# A minibinder against a DksA/TraR zinc finger protein, swap by swap

The starting design was a helical minibinder of 94 residues that laid its first two helices against a bacterial zinc finger DksA/TraR C4-type domain-containing protein.

Target sequence: MNKKELLQIKEQLEKQKKEINHQLLELAEKDPRGQNNYEARFPQFGQAEDENVDEVEDFSNLLPVKIGLEESLAEIDEALKKTEKGNYGICENCGKEIPLKRLGAAPSARLCLNCEKKLKE

Starting binder: SPFTEDQEMLLYDARNLFEMAKMLAFISPESSIKRIEKIIKIIKNLKQEISEEIKKILSKKMDEVKSLHKKYYKGDKEVEKKVNELAEEIKKQN

All structures and binding outcomes here were computed, not measured.

At one end of binder helix 1, D6, E8 and D13 formed salt bridges with target K101, K117 and R102, respectively, while binder M9 and Y12 nestled alongside. Further along, binder M20, M23, L24, F26 and I27 covered a largely nonpolar surface that included target L27, L62, V65 and L69. Helix 2 added contacts with target E19, Q23, E26 and A105.

Each variant carried swaps in the binder and was compared with the current lead, the best design up to that point.

## M to Q at position 20

The predicted verdict on this variant was impaired binding, and it was set aside. In helix 1, M20 had rested against target L69. The glutamine variant could not be placed reliably, so a mismatch between its polar amide and that greasy surface was only an inference.

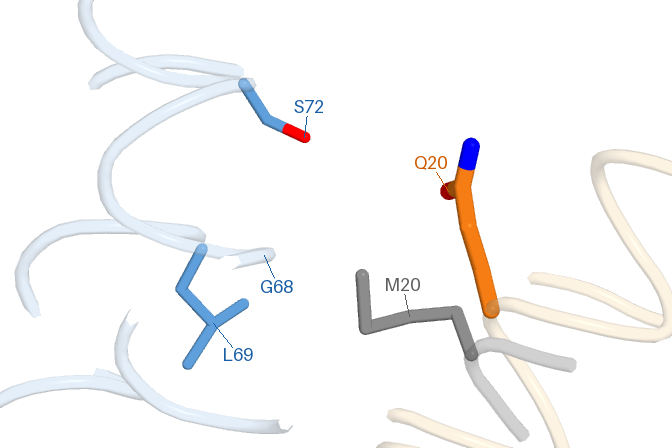
M to Q at position 20, with the old side chain gray, the new one orange, and target G68, L69 and S72 blue. Each close-up shows one of several predicted models, with close polar atoms joined by dashes; the description keeps to bonds found in a majority of the models.

## F to L at position 26 and Q to V at position 48

When these swaps entered together, predicted binding improved greatly, and the variant became the current lead. F26 had spanned target D58, F59 and L62, whereas the smaller leucine met only L62. Loop position 48 had no lasting partner either way, and binder M20 lost target L69. The contacts did not explain the gain, and neither swap could be credited alone.

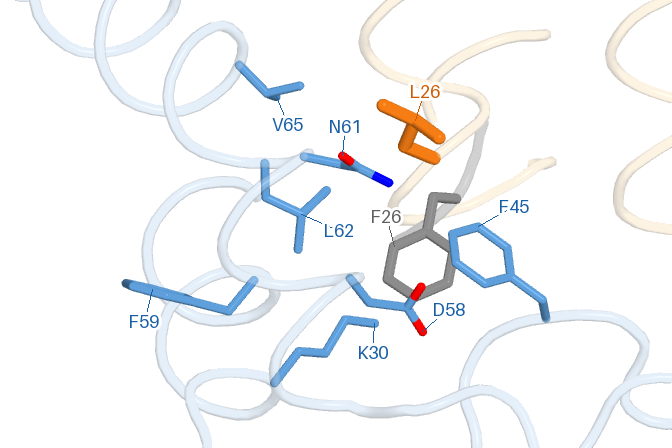
F to L at position 26, with target residues including D58, F59 and L62.

## Y to E at position 72

This swap was computed to lower affinity and was dropped. Neither side chain at this helix 3 position held a steady target contact. Binder L26 lost its hold on target L62, which suggested an indirect effect at most.

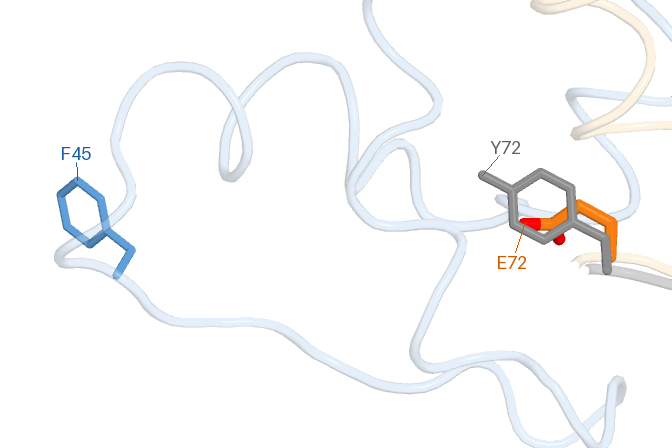
Y to E at position 72, with target F45.

## K to R at position 38

Once arginine was in the sequence, expected affinity was higher, and the swap was kept. In the current lead, this helix 2 lysine had only grazed target Q16. Arginine lay against Q16 and formed a salt bridge with target E19, its broad, positive guanidinium group plausibly helping it engage both.

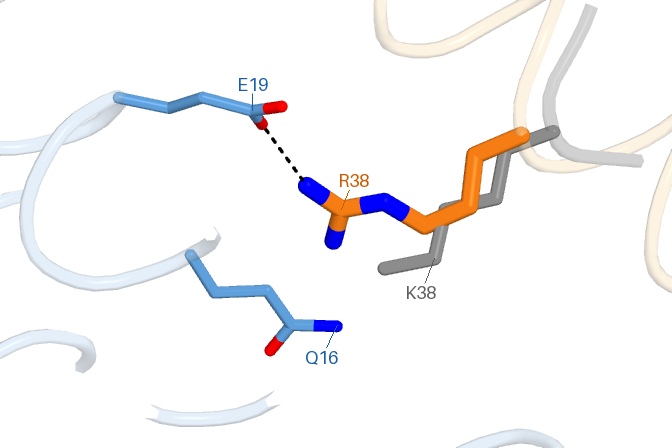
K to R at position 38, with target Q16 and E19.

## R to D at position 15

The modelled verdict was an improved binder, which became the current lead. R15, in helix 1, had no regular partner, while aspartate brushed target K120. With so little contact, the likeliest benefit was a better charge match near that lysine.

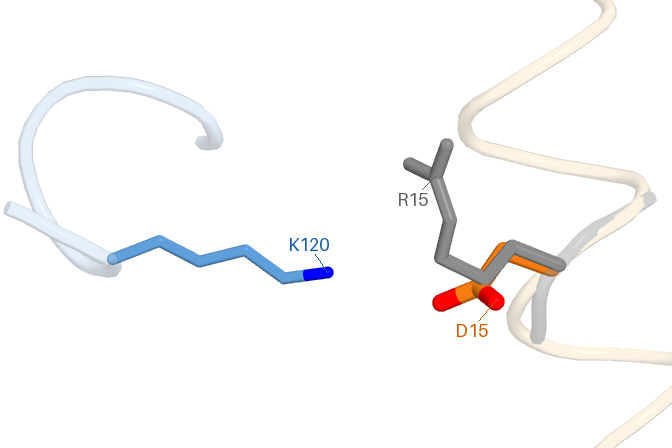
R to D at position 15, with target K120.

## R to Y at position 35

When tyrosine was introduced here in helix 2, predicted binding was essentially unchanged, so arginine stayed. Tyrosine kept the hydrogen bond to target Q23 and added packing there. That gain may have been offset as binder M20 left target G68 and binder R38 lost its bridge to target E19.

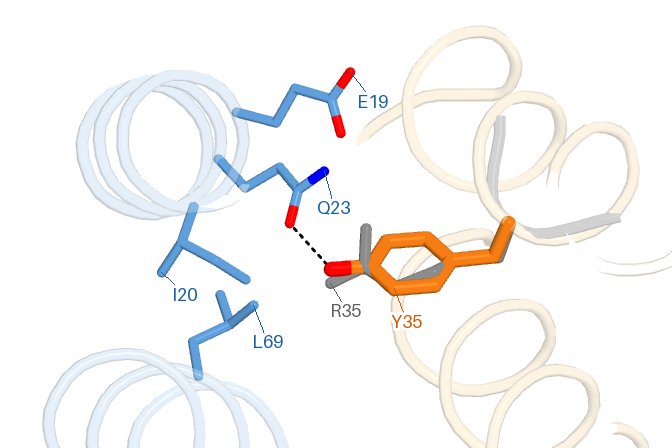
R to Y at position 35, with target E19, I20, Q23 and L69.

## Y to R at position 12 and R to T at position 38

This pair was predicted to lower affinity sharply and was discarded. Like tyrosine, R12 lay against target L113, E116 and K120. It replaced the hydrogen bond to E116 with a salt bridge, but put positive charge beside K120. The short threonine lost target Q16 and E19. Either swap could have contributed.

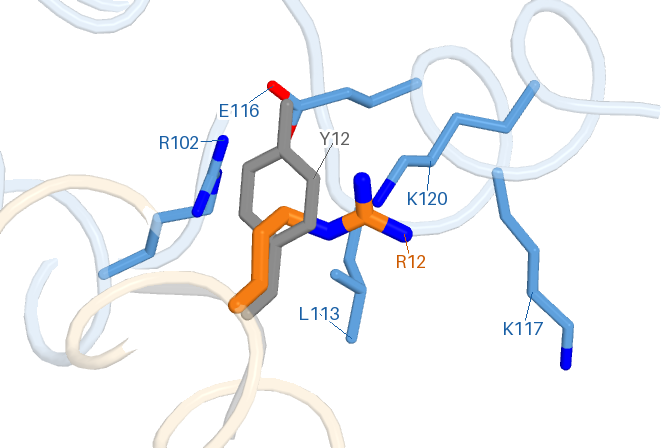
Y to R at position 12, with target residues including L113, E116 and K120.

## D to G at position 6

With glycine in place, computed affinity was lower, and aspartate was retained. The salt bridge from the start of helix 1 to target K101 disappeared. Losing that charge pair was the simplest explanation, though glycine also tends to loosen helices.

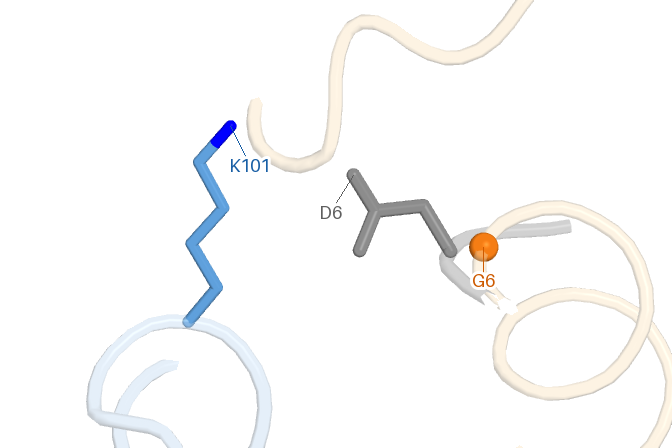
D to G at position 6, with target K101.

## R to E at position 38

The prediction here was an impaired binder, so the current lead stood. Arginine's packing with target Q16 and bridge to target E19 gave way to a carboxylate near E19, where the negative charges probably repelled. Binder K41 also approached the like-charged target K15, and binder M20 lost target G68.

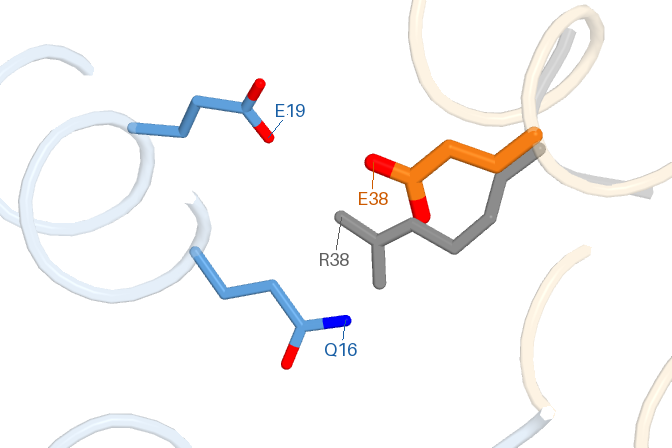
R to E at position 38, with target Q16 and E19.

## M to F at position 20

Introducing phenylalanine left modelled binding about the same, and methionine stayed. M20 had leaned on target G68, and the ring reached both G68 and L69. Taken with the glutamine variant, this suggested that nonpolar character mattered more than extra bulk.

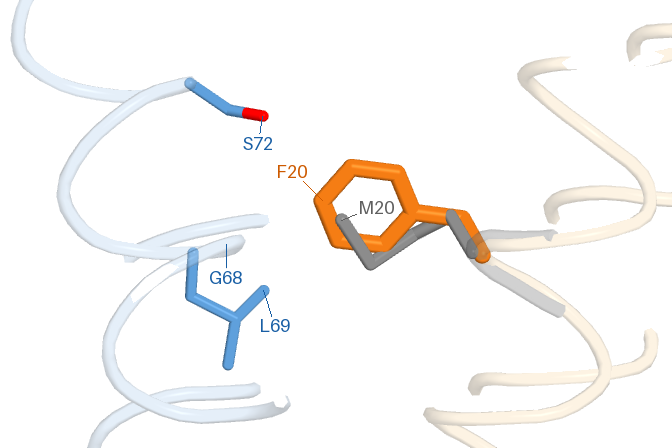
M to F at position 20, with target G68, L69 and S72.

## Y to R at position 12 and Y to K at position 72

This variant was computed to be strongly affinity-lowering and was not kept. R12 again bridged to target E116 while crowding the positive target K120. Y72 had by now acquired packing and a hydrogen bond with target D58, both of which lysine lost. Suspicion fell on R12, shared by two large losses, but it was never tested alone.

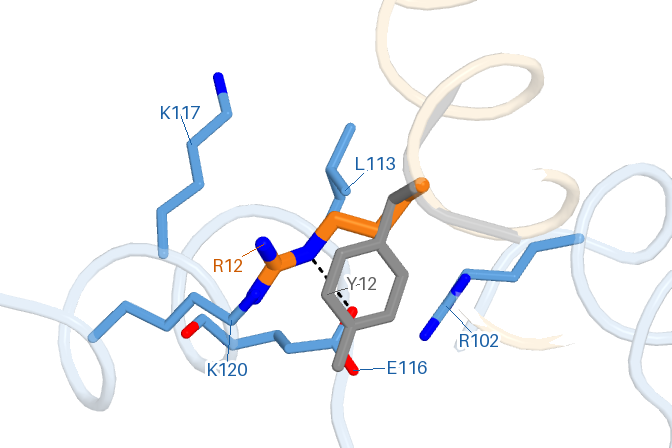
Y to R at position 12, with target R102, L113, E116, K117 and K120.

## Y to E at position 12

Once glutamate was present, expected affinity fell, and tyrosine remained. E12 still met target L113, E116 and K120, now bridging to K120 but placing like charge beside E116. This patch carried both signs of charge, so a neutral, hydrogen-bonding ring probably suited it better than either charged replacement. A new contact between binder K71 and target E55 did not make up the difference.

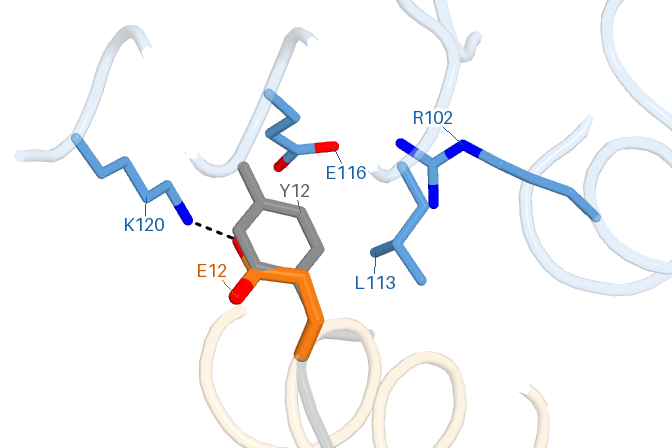
Y to E at position 12, with target R102, L113, E116 and K120.

## M to W at position 9

The predicted verdict was an equivalent binder, and the swap was not adopted. In helix 1, methionine had touched target K101 and R102, whereas tryptophan covered target R102, C112, L113 and E116. Binder E5 and E8 gained contact with target L113 as binder Y12 lost it, so the larger ring seemed mainly to redistribute packing.

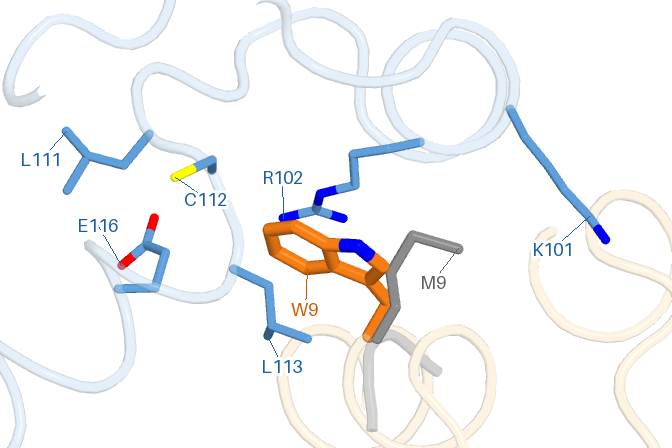
M to W at position 9, with target residues including K101, R102, C112, L113 and E116.

## N to Q at position 16 and R to K at position 38

When both swaps went into the current lead, predicted binding weakened, and neither was kept. In helix 1, glutamine skimmed target K120, where asparagine had made no stable contact. Lysine preserved the bridge to target E19 but lost the packing against target Q16. That fitted the earlier preference for arginine, although the glutamine swap could also have mattered.

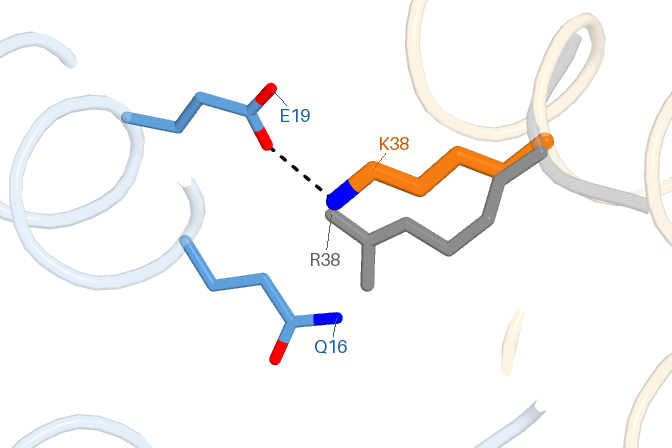
R to K at position 38, with target Q16 and E19.

## Y to Q at position 72

This variant was modelled as affinity-preserving, and the current lead was unchanged. Glutamine gave up tyrosine's hydrogen bond and packing with target D58, which suggested that those contacts contributed little.

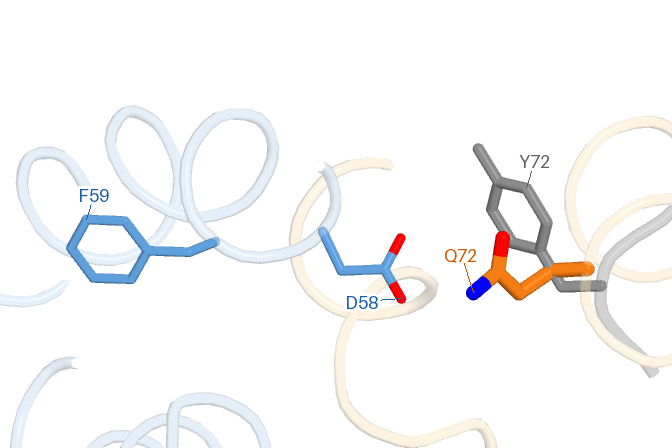
Y to Q at position 72, with target D58 and F59.

## A to L at position 14

With leucine in the sequence, predicted affinity rose, and the swap was carried forward. Neither residue steadily touched the target. However, binder Y12 gained a hydrogen bond to target K120, while binder D13 and M23 reached target A105 and P64, respectively. Leucine may have adjusted the seating of helix 1 through packing within the binder.

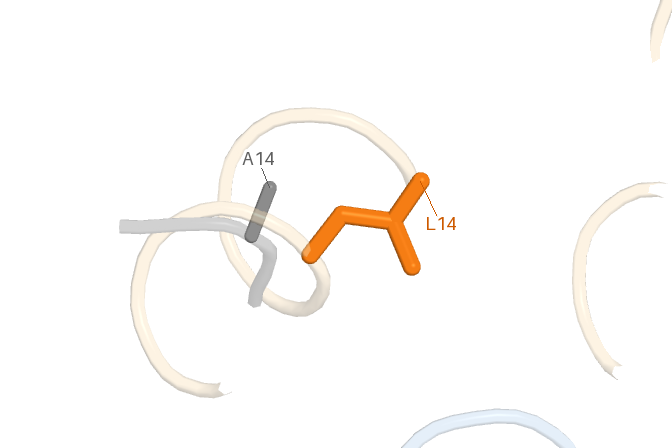
A to L at position 14, with no target residue close enough to be drawn.

## M to W at position 23 and I to F at position 42

The computed verdict was a greatly impaired binder, and both swaps were dropped. In helix 1, W23 kept methionine's contacts with target P64 and V65. In helix 2, F42 kept target A105 and added G104. Elsewhere, binder R35 lost a salt bridge to target E19, and binder K47 lost a backbone hydrogen bond to target K101. Added bulk may have shifted the fit, but neither ring was tested separately.

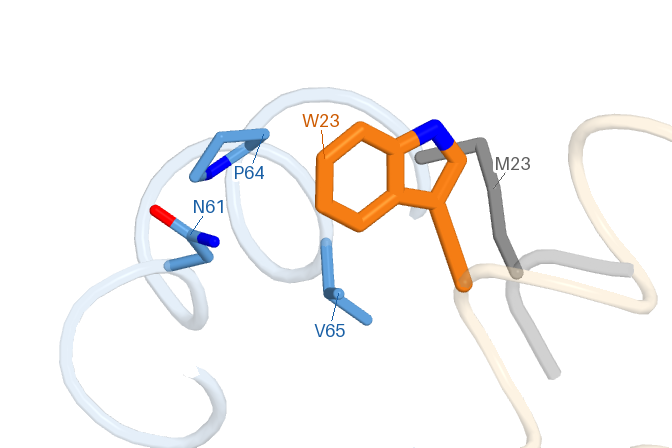
M to W at position 23, with target N61, P64 and V65.

## I to M at position 27

Bringing methionine into the end of helix 1 left predicted binding essentially unchanged, and isoleucine stayed. Isoleucine had contacted target E26, L27 and V65. Methionine met target Q23 and L27 and made a backbone hydrogen bond to target K30, while binder D13 gained target A106. It looked like an even trade.

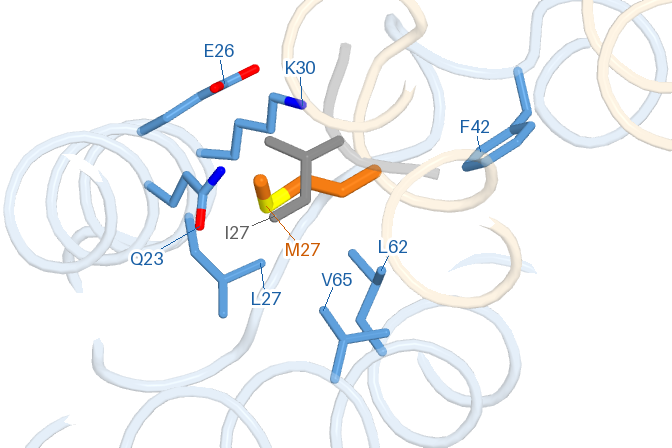
I to M at position 27, with target residues including Q23, E26, L27, K30 and V65.

## The resulting design

The best design overall carried A to L at position 14, R to D at position 15, F to L at position 26, K to R at position 38 and Q to V at position 48. It was predicted to bind far better than the start, with a confidently modelled interface.

Final binder: SPFTEDQEMLLYDLDNLFEMAKMLALISPESSIKRIERIIKIIKNLKVEISEEIKKILSKKMDEVKSLHKKYYKGDKEVEKKVNELAEEIKKQN

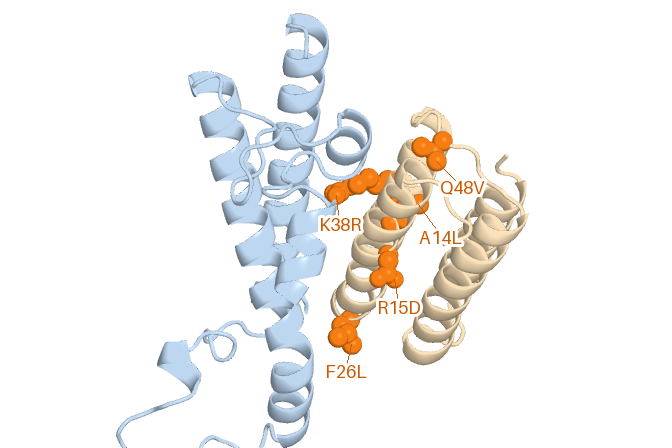
The whole final complex, with the target pale blue, the binder pale orange, and side chains that differ from the start as orange spheres.

## What the target wanted from a binder

Along helix 1, the predictions favored an acidic residue at position 6 facing target K101, aspartate over arginine at 15 near target K120, and neutral tyrosine at 12 between target E116 and K120. Position 20 did best with a nonpolar side chain. On helix 2, they favored arginine at 38, engaging target Q16 and E19. Binder E8 and D13 also formed salt bridges in the final model, though neither was varied.

Away from direct contact, leucine was preferred to alanine at 14. Binder L26 and V48 were favored as a pair, with their separate roles unresolved.

The predictions argued against charge at 12, glycine at 6, glutamine at 20, glutamate at 38 or 72, and large rings at 23 and 42 together. Aromatic swaps at 9, 20 and 35 added local contact without improving expected affinity.